# Fitting a helical minibinder to an anti-sigma factor antagonist

The target was an anti-sigma factor antagonist from Alphaproteobacteria, or possibly one domain of it. The binding site was a mostly helical surface, where hydrophobic side chains lay among several arginines and a few acidic residues.

Target sequence: MDWTEDARDGAIIAAPNGKIDESSAQDFGTKLEAAVERAAEAAAKLVVDCSGISYMSSRGLRALTLAKRKADGAGVKIMLAAPNGIVREILAISRYDKLFGVTDTVEGALAA

The starting binder, 78 residues long: SEEEKKAIEKKVRKLFKIFKDLFKEVKAMPESEKGLKKFLFEAIEPAIEYLLNRAKDKELDEELIKDLEKVLKEVEAQ

Structure prediction before any mutation:
């Protein structure tokens, strides 16, 4: 799982790429929490660009939940942008789309 | 068609595995994390319920339906 990160328009944009599976979920969680901390320090929102995520395991969902709780405690708004196929379905049926704010595009998340 | 039904069943099985594995992990969490456990059970329950309803509506494999019912009952007991 690759991780790139950018800052623009009052947001930190994190773009994980690949599968979030048993082998990568811990790294995903660690990087998410670090990004929340950076967003808090910058008084910015955190946008997770999900367009490169091809799969999300149970441990990946747990990592998202822990990151959301950390973001709430730090006053950081966290948004999920551009989830595809299976990832979008996972978010919808678990109601995670009500927790994070989910948008079709990164631009939509930036404007929210 | 039977091809569409097979495709739907494959997807339901994939999603079920994800949430069943999550449920197993959450059950193993210590009571010191009870707030996180509660939150995760609240996410799992509607997901399993949705998958069960989808499986029944599409008349998917009977063993899959029984497995979904069993897990939903276990989640509801938490």

The binder's first helix ran past the target's Ile86, Ile90 and Leu61, while its second covered Thr65, Tyr96 and Ile93. Each trial made one substitution in the reference, meaning the best design so far. All structures and outcomes here were computed, and none was confirmed by experiment.

## Around the binder's loop and the target's arginines

The first trial, Glu33→Pro, replaced a residue in the binder's loop that formed a salt bridge with the target's Arg62. The modelled interaction got weaker. Proline found no steady partner, and binder Leu36 lost touch with target Thr65. The missing charge may have mattered, but proline's rigid backbone could equally have disturbed the approach to the second helix.

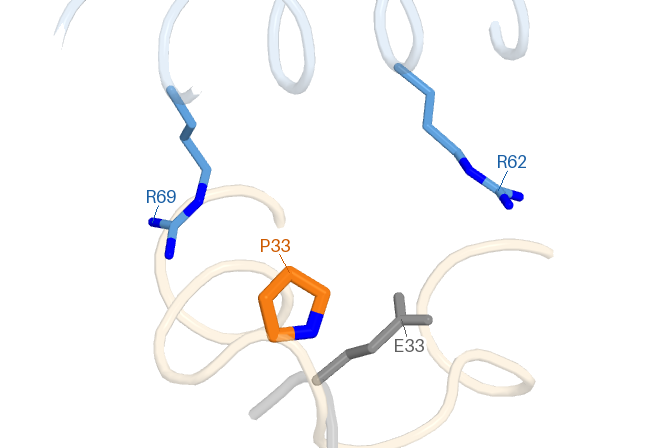
Glu33→Pro near target Arg62 and Arg69, with the old side chain in gray, the new one in orange and target residues in blue. Only one of the repeated predictions is pictured each time, with dashes for its possible hydrogen bonds; some don't hold up in repeat predictions, and the text doesn't count them.

Val26→Ala trimmed a first-helix residue that had no steady contact with the target. The result was a better predicted binder and became the reference. Alanine made no steady contact either, and the bridge from binder Glu33 to target Arg62 disappeared, so that pairing was apparently dispensable. The contacts did not explain the gain.

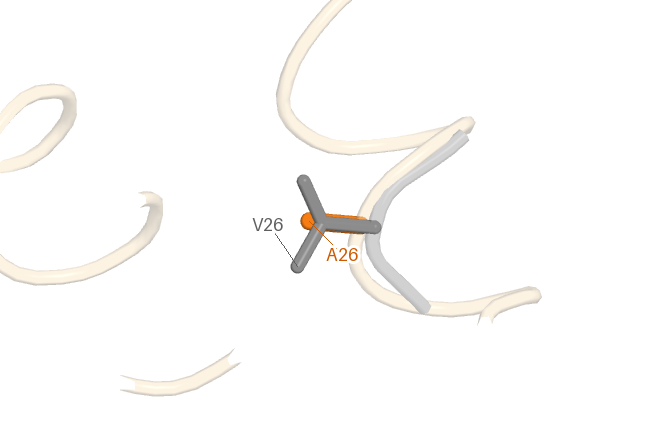
Val26→Ala, with no target residue close enough to be drawn.

In the second helix, Pro46→Met changed a residue that rested against the target's Arg95. This was predicted to diminish binding. Methionine still reached Arg95, but binder Leu22 and Leu40 parted from target Leu61 and Thr65, respectively. The longer side chain may have nudged the binder out of position.

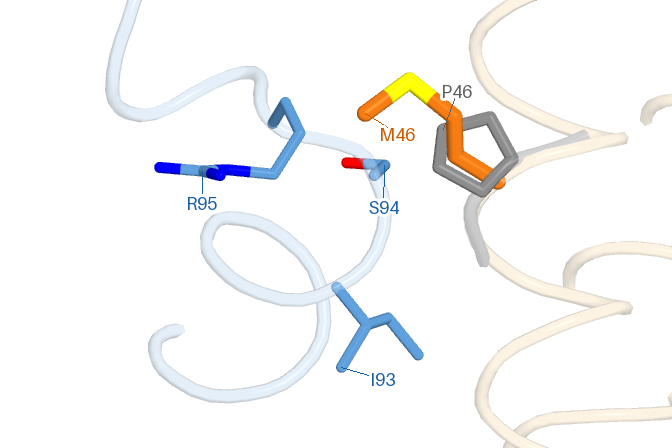
Pro46→Met beside target Ile93, Ser94 and Arg95.

Glu25→Leu exchanged a first-helix residue that was hydrogen-bonded to the target's Ser58. Predicted binding stayed about the same, and the reference kept its glutamate. Leucine lay against target Ser58 and Arg59, perhaps making up in surface contact what it gave away with the hydrogen bond.

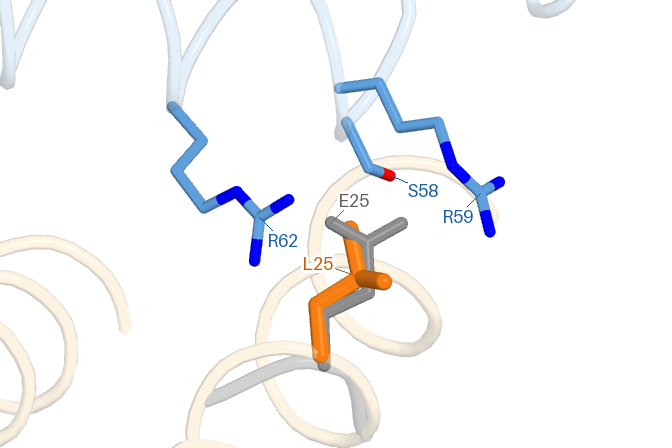
Glu25→Leu with target Ser58, Arg59 and Arg62.

## The hydrophobic patch and its borders

Ile18→Ser altered a first-helix side chain nestled against the target's Tyr55 and Ile90. By the model, this design was far less likely to bind. Serine touched target Ser57 and hydrogen-bonded with Ser58, but both original contacts were gone, as was the one between binder Leu22 and target Leu61. New hydrogen bonds seemed a poor trade for buried hydrophobic surface, probably because polar groups can bond just as well with water.

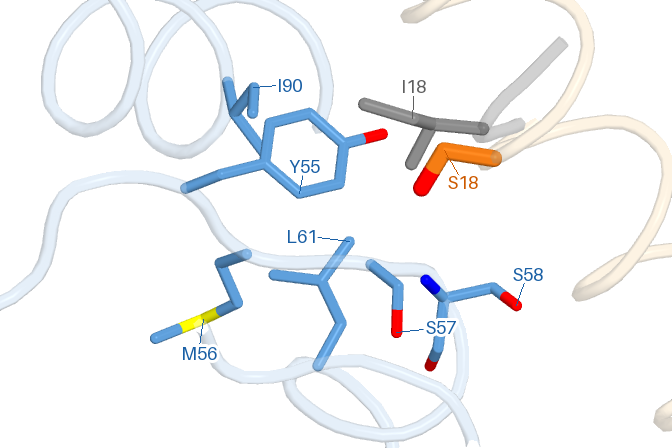
Ile18→Ser among target Tyr55, Ser57, Ser58, Leu61 and Ile90.

Next came Ala47→Thr in the second helix, where alanine sat against the target's Ile93, close enough for their backbones to share a hydrogen bond. The modelled interaction became much weaker. Threonine still touched Ile93, but the backbone bond vanished, and binder Phe19 and Leu51 both lost their hold on that isoleucine. Even a small branched side chain appeared to wedge the surfaces apart.

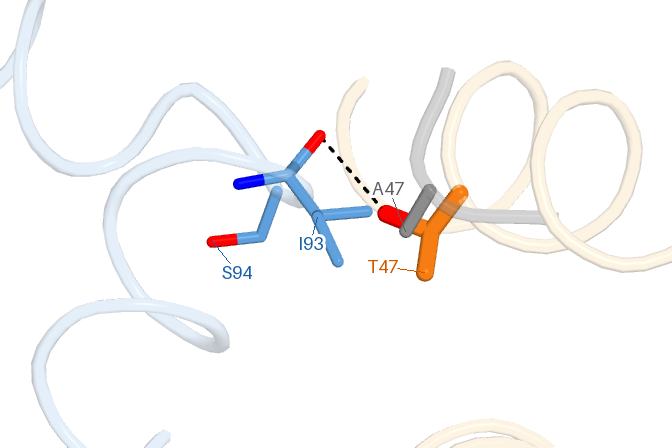
Ala47→Thr next to target Ile93 and Ser94.

Leu15→Lys put a charge where the binder's first helix met the target's Ile86, Ile90 and Ile93. It gave a far poorer predicted binder. Lysine left the isoleucines to pair with target Glu89, while binder Lys11 lost its own bridge to that glutamate. The design had seemingly given up a hydrophobic anchor just to move a salt bridge it already had.

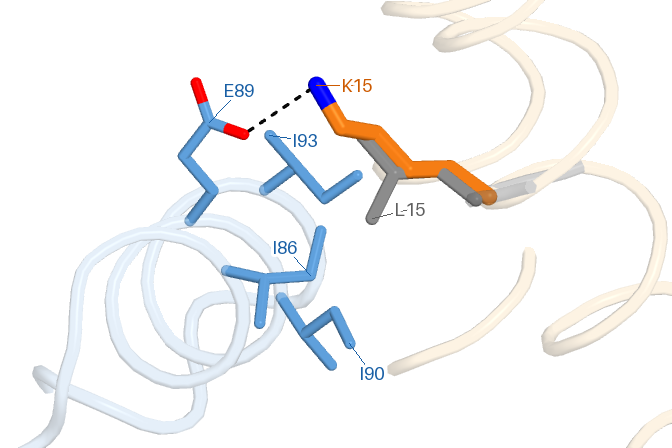
Leu15→Lys facing target Ile86, Glu89, Ile90 and Ile93.

With Ala43→Tyr, an aromatic side chain replaced a second-helix methyl group that touched the target's Tyr96. Predicted binding fell. Tyrosine spread across target Arg95, Tyr96 and Leu99, yet binder Leu36 came away from target Thr65. Making room for the ring may have cost more than its added contacts were worth.

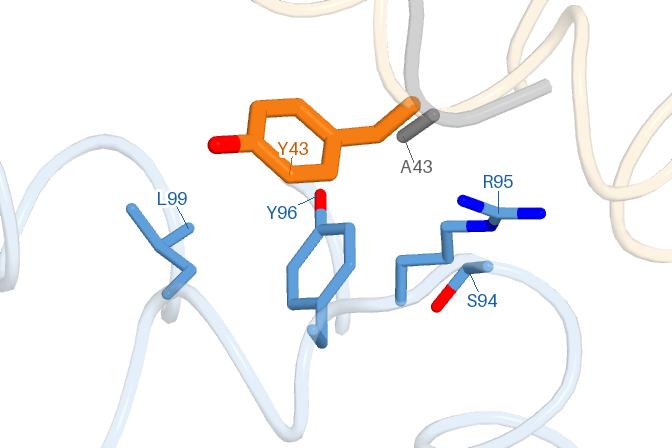
Ala43→Tyr with target Ser94, Arg95, Tyr96 and Leu99.

Ala43→Thr tried a more modest enlargement of the same alanine beside the target's Tyr96. This too weakened the modelled interaction. Threonine touched Ser94 as well as Tyr96, but the backbone hydrogen bond between binder Ala47 and target Ile93 was lost. Together, the two substitutions suggested there was little spare room here.

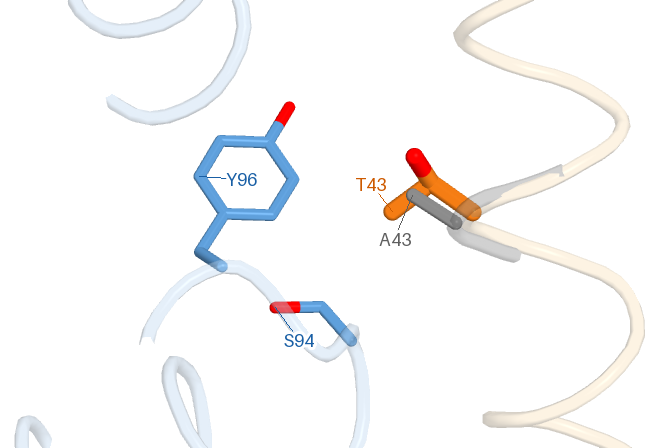
Ala43→Thr beside target Ser94 and Tyr96.

Lys11→Arg kept the positive charge of a first-helix residue that leaned on the target's Glu89 and formed a salt bridge with it. The substitution was predicted to boost binding, and it joined Ala26 in the reference. Arginine preserved the bridge, touched target Ile86 and donated a hydrogen bond to the backbone of target Gly85. Its broad guanidinium group can engage several partners at once, which plausibly gave it the advantage.

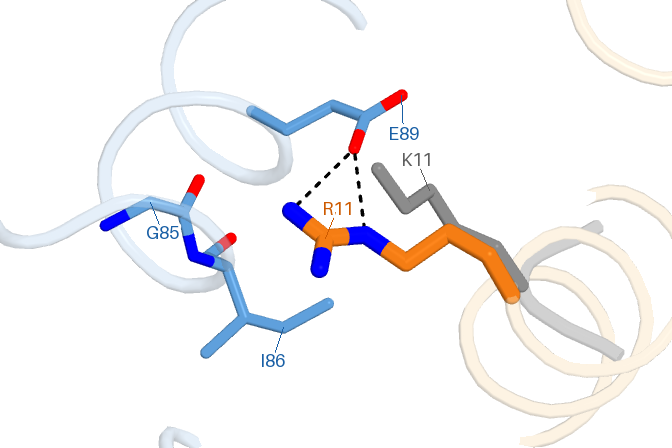
Lys11→Arg near target Gly85, Ile86 and Glu89.

Ala47→Ile returned to the binder alanine that touched the target's Ile93 and bonded to its backbone. The design was much less likely to bind, according to the model. No reliable arrangement of the complex emerged, so there were no new contacts to interpret. As with threonine, branched bulk was the likely obstacle, and making it fully hydrophobic offered no rescue.

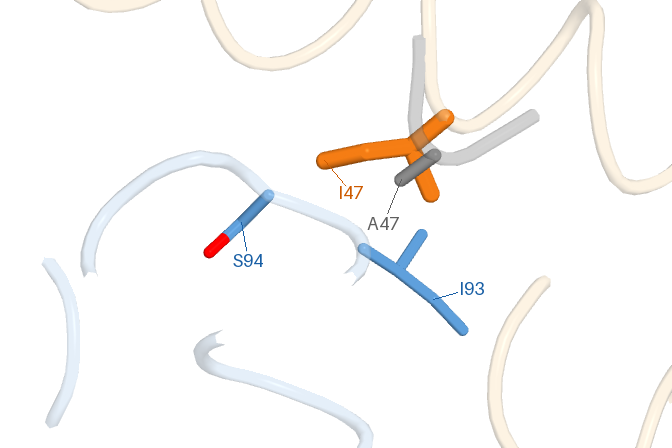
Ala47→Ile with target Ile93 and Ser94.

## Along the binder's two contact helices

Phe39→Met replaced a second-helix ring that contacted the target's Thr65, Tyr96 and Leu99. The modelled interaction got stronger, and Met39 was carried forward with Arg11 and Ala26. Methionine kept only the Thr65 contact, while binder Glu33 gained a salt bridge with target Arg69. A slimmer, more flexible side chain may have let the helix and neighboring loop settle more comfortably.

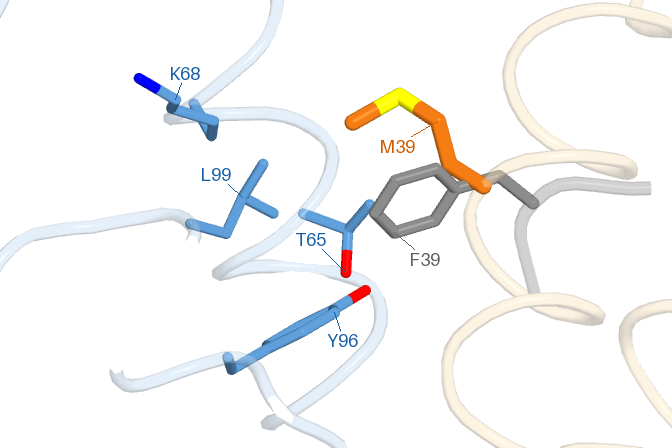
Phe39→Met among target Thr65, Lys68, Tyr96 and Leu99.

Farther along that helix, Asp57→Glu lengthened an acidic binder residue with no steady partner on the target. Predicted binding was essentially unchanged, so aspartate stayed. Glutamate found no partner either, as might be expected of a conservative change outside the interface.

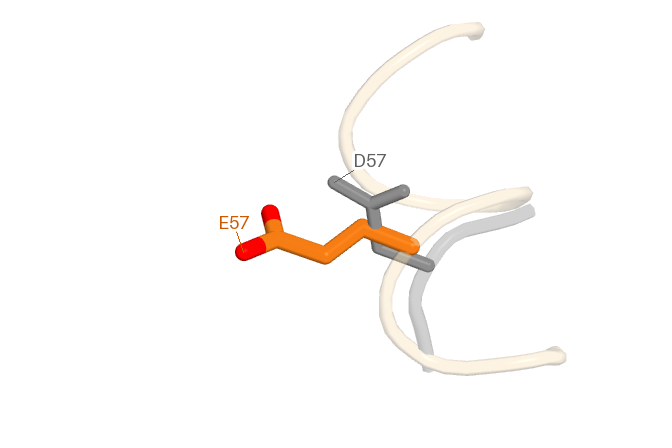
Asp57→Glu, with no target residue near enough to appear.

Leu36→Val shortened a second-helix side chain lying against the target's Thr65 and Leu66. The model rated it about as likely to bind as the reference, and it was not adopted. Valine touched target Leu66 and Arg69, and a few contacts appeared elsewhere, including binder Met39 with target Lys68, but binder Glu33 lost its bridge to Arg69. The gains and losses may have cancelled.

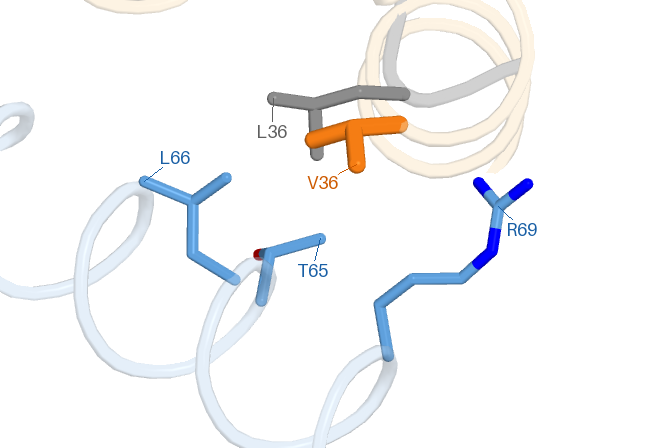
Leu36→Val beside target Thr65, Leu66 and Arg69.

Pro46→Asn brought a polar side chain to the binder position resting on the target's Arg95. The modelled interaction held steady, and proline remained. Asparagine touched target Ser94 and Arg95 and hydrogen-bonded to the Ser94 backbone. Given the earlier methionine result, this position seemed to tolerate a compact residue more readily than a long one.

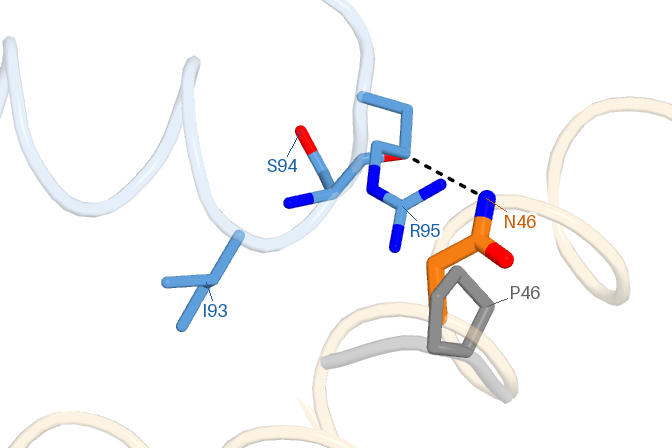
Pro46→Asn near target Ile93, Ser94 and Arg95.

Leu15→Pro changed the first-helix leucine that now touched the target's Ile86, Glu89, Ile90 and Ile93. It produced a poorer predicted binder. Proline only grazed Ile86, Glu89 and Ile93, and binder Arg11 lost contact with Ile86. Like lysine, it probably left the hydrophobic patch poorly covered, and it may also have strained the helix.

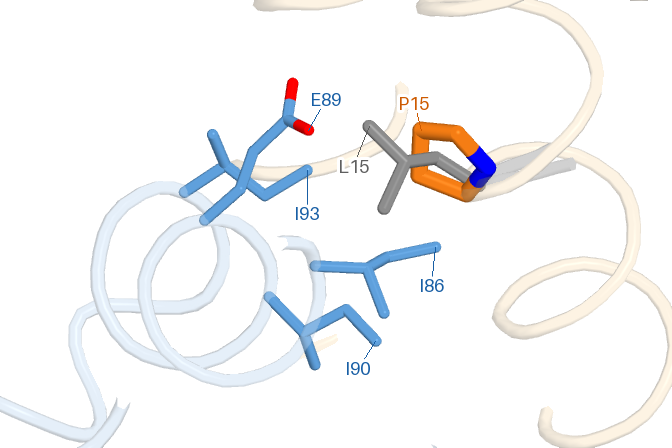
Leu15→Pro facing target Ile86, Glu89, Ile90 and Ile93.

## The interface as a whole

The best design combined Lys11→Arg/Val26→Ala/Phe39→Met and was a far better predicted binder than the starting sequence, with a confidently modelled interface.

Final sequence: SEEEKKAIEKRVRKLFKIFKDLFKEAKAMPESEKGLKKMLFEAIEPAIEYLLNRAKDKELDEELIKDLEKVLKEVEAQ

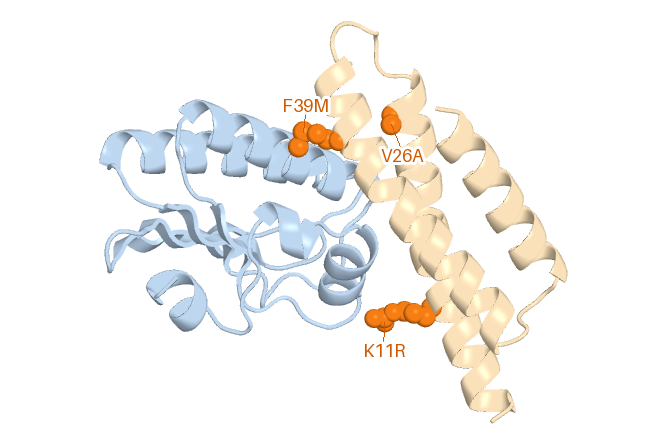
The final complex, with the target in pale blue, the binder in pale orange and the side chains of Lys11→Arg/Val26→Ala/Phe39→Met as orange spheres.

On the binder's first helix, the predictions favored substantial hydrophobic side chains. Leu15 and Ile18 between them covered the target's Tyr55, Ile86, Ile90 and Ile93. Binder Phe19 and Leu22 extended that surface to target Leu61, though neither was varied. At binder position 11, arginine was preferred to lysine opposite target Glu89, although its hydrogen bond to Gly85 did not persist in the final model.

On the second helix, the predictions favored a close fit, with alanine at positions 43 and 47 against the target's Tyr96 and Ile93, and flexible methionine over phenylalanine at 39. Elsewhere in the binder, alanine was preferred to valine at 26 despite having no steady contact, while positions 25, 36, 46 and 57 each tolerated an alternative.

By the model, the things to avoid in a binder were charged or polar replacements at 15 and 18, proline at 15 or 33, a long side chain at 46, and added bulk at 43 or, especially, 47.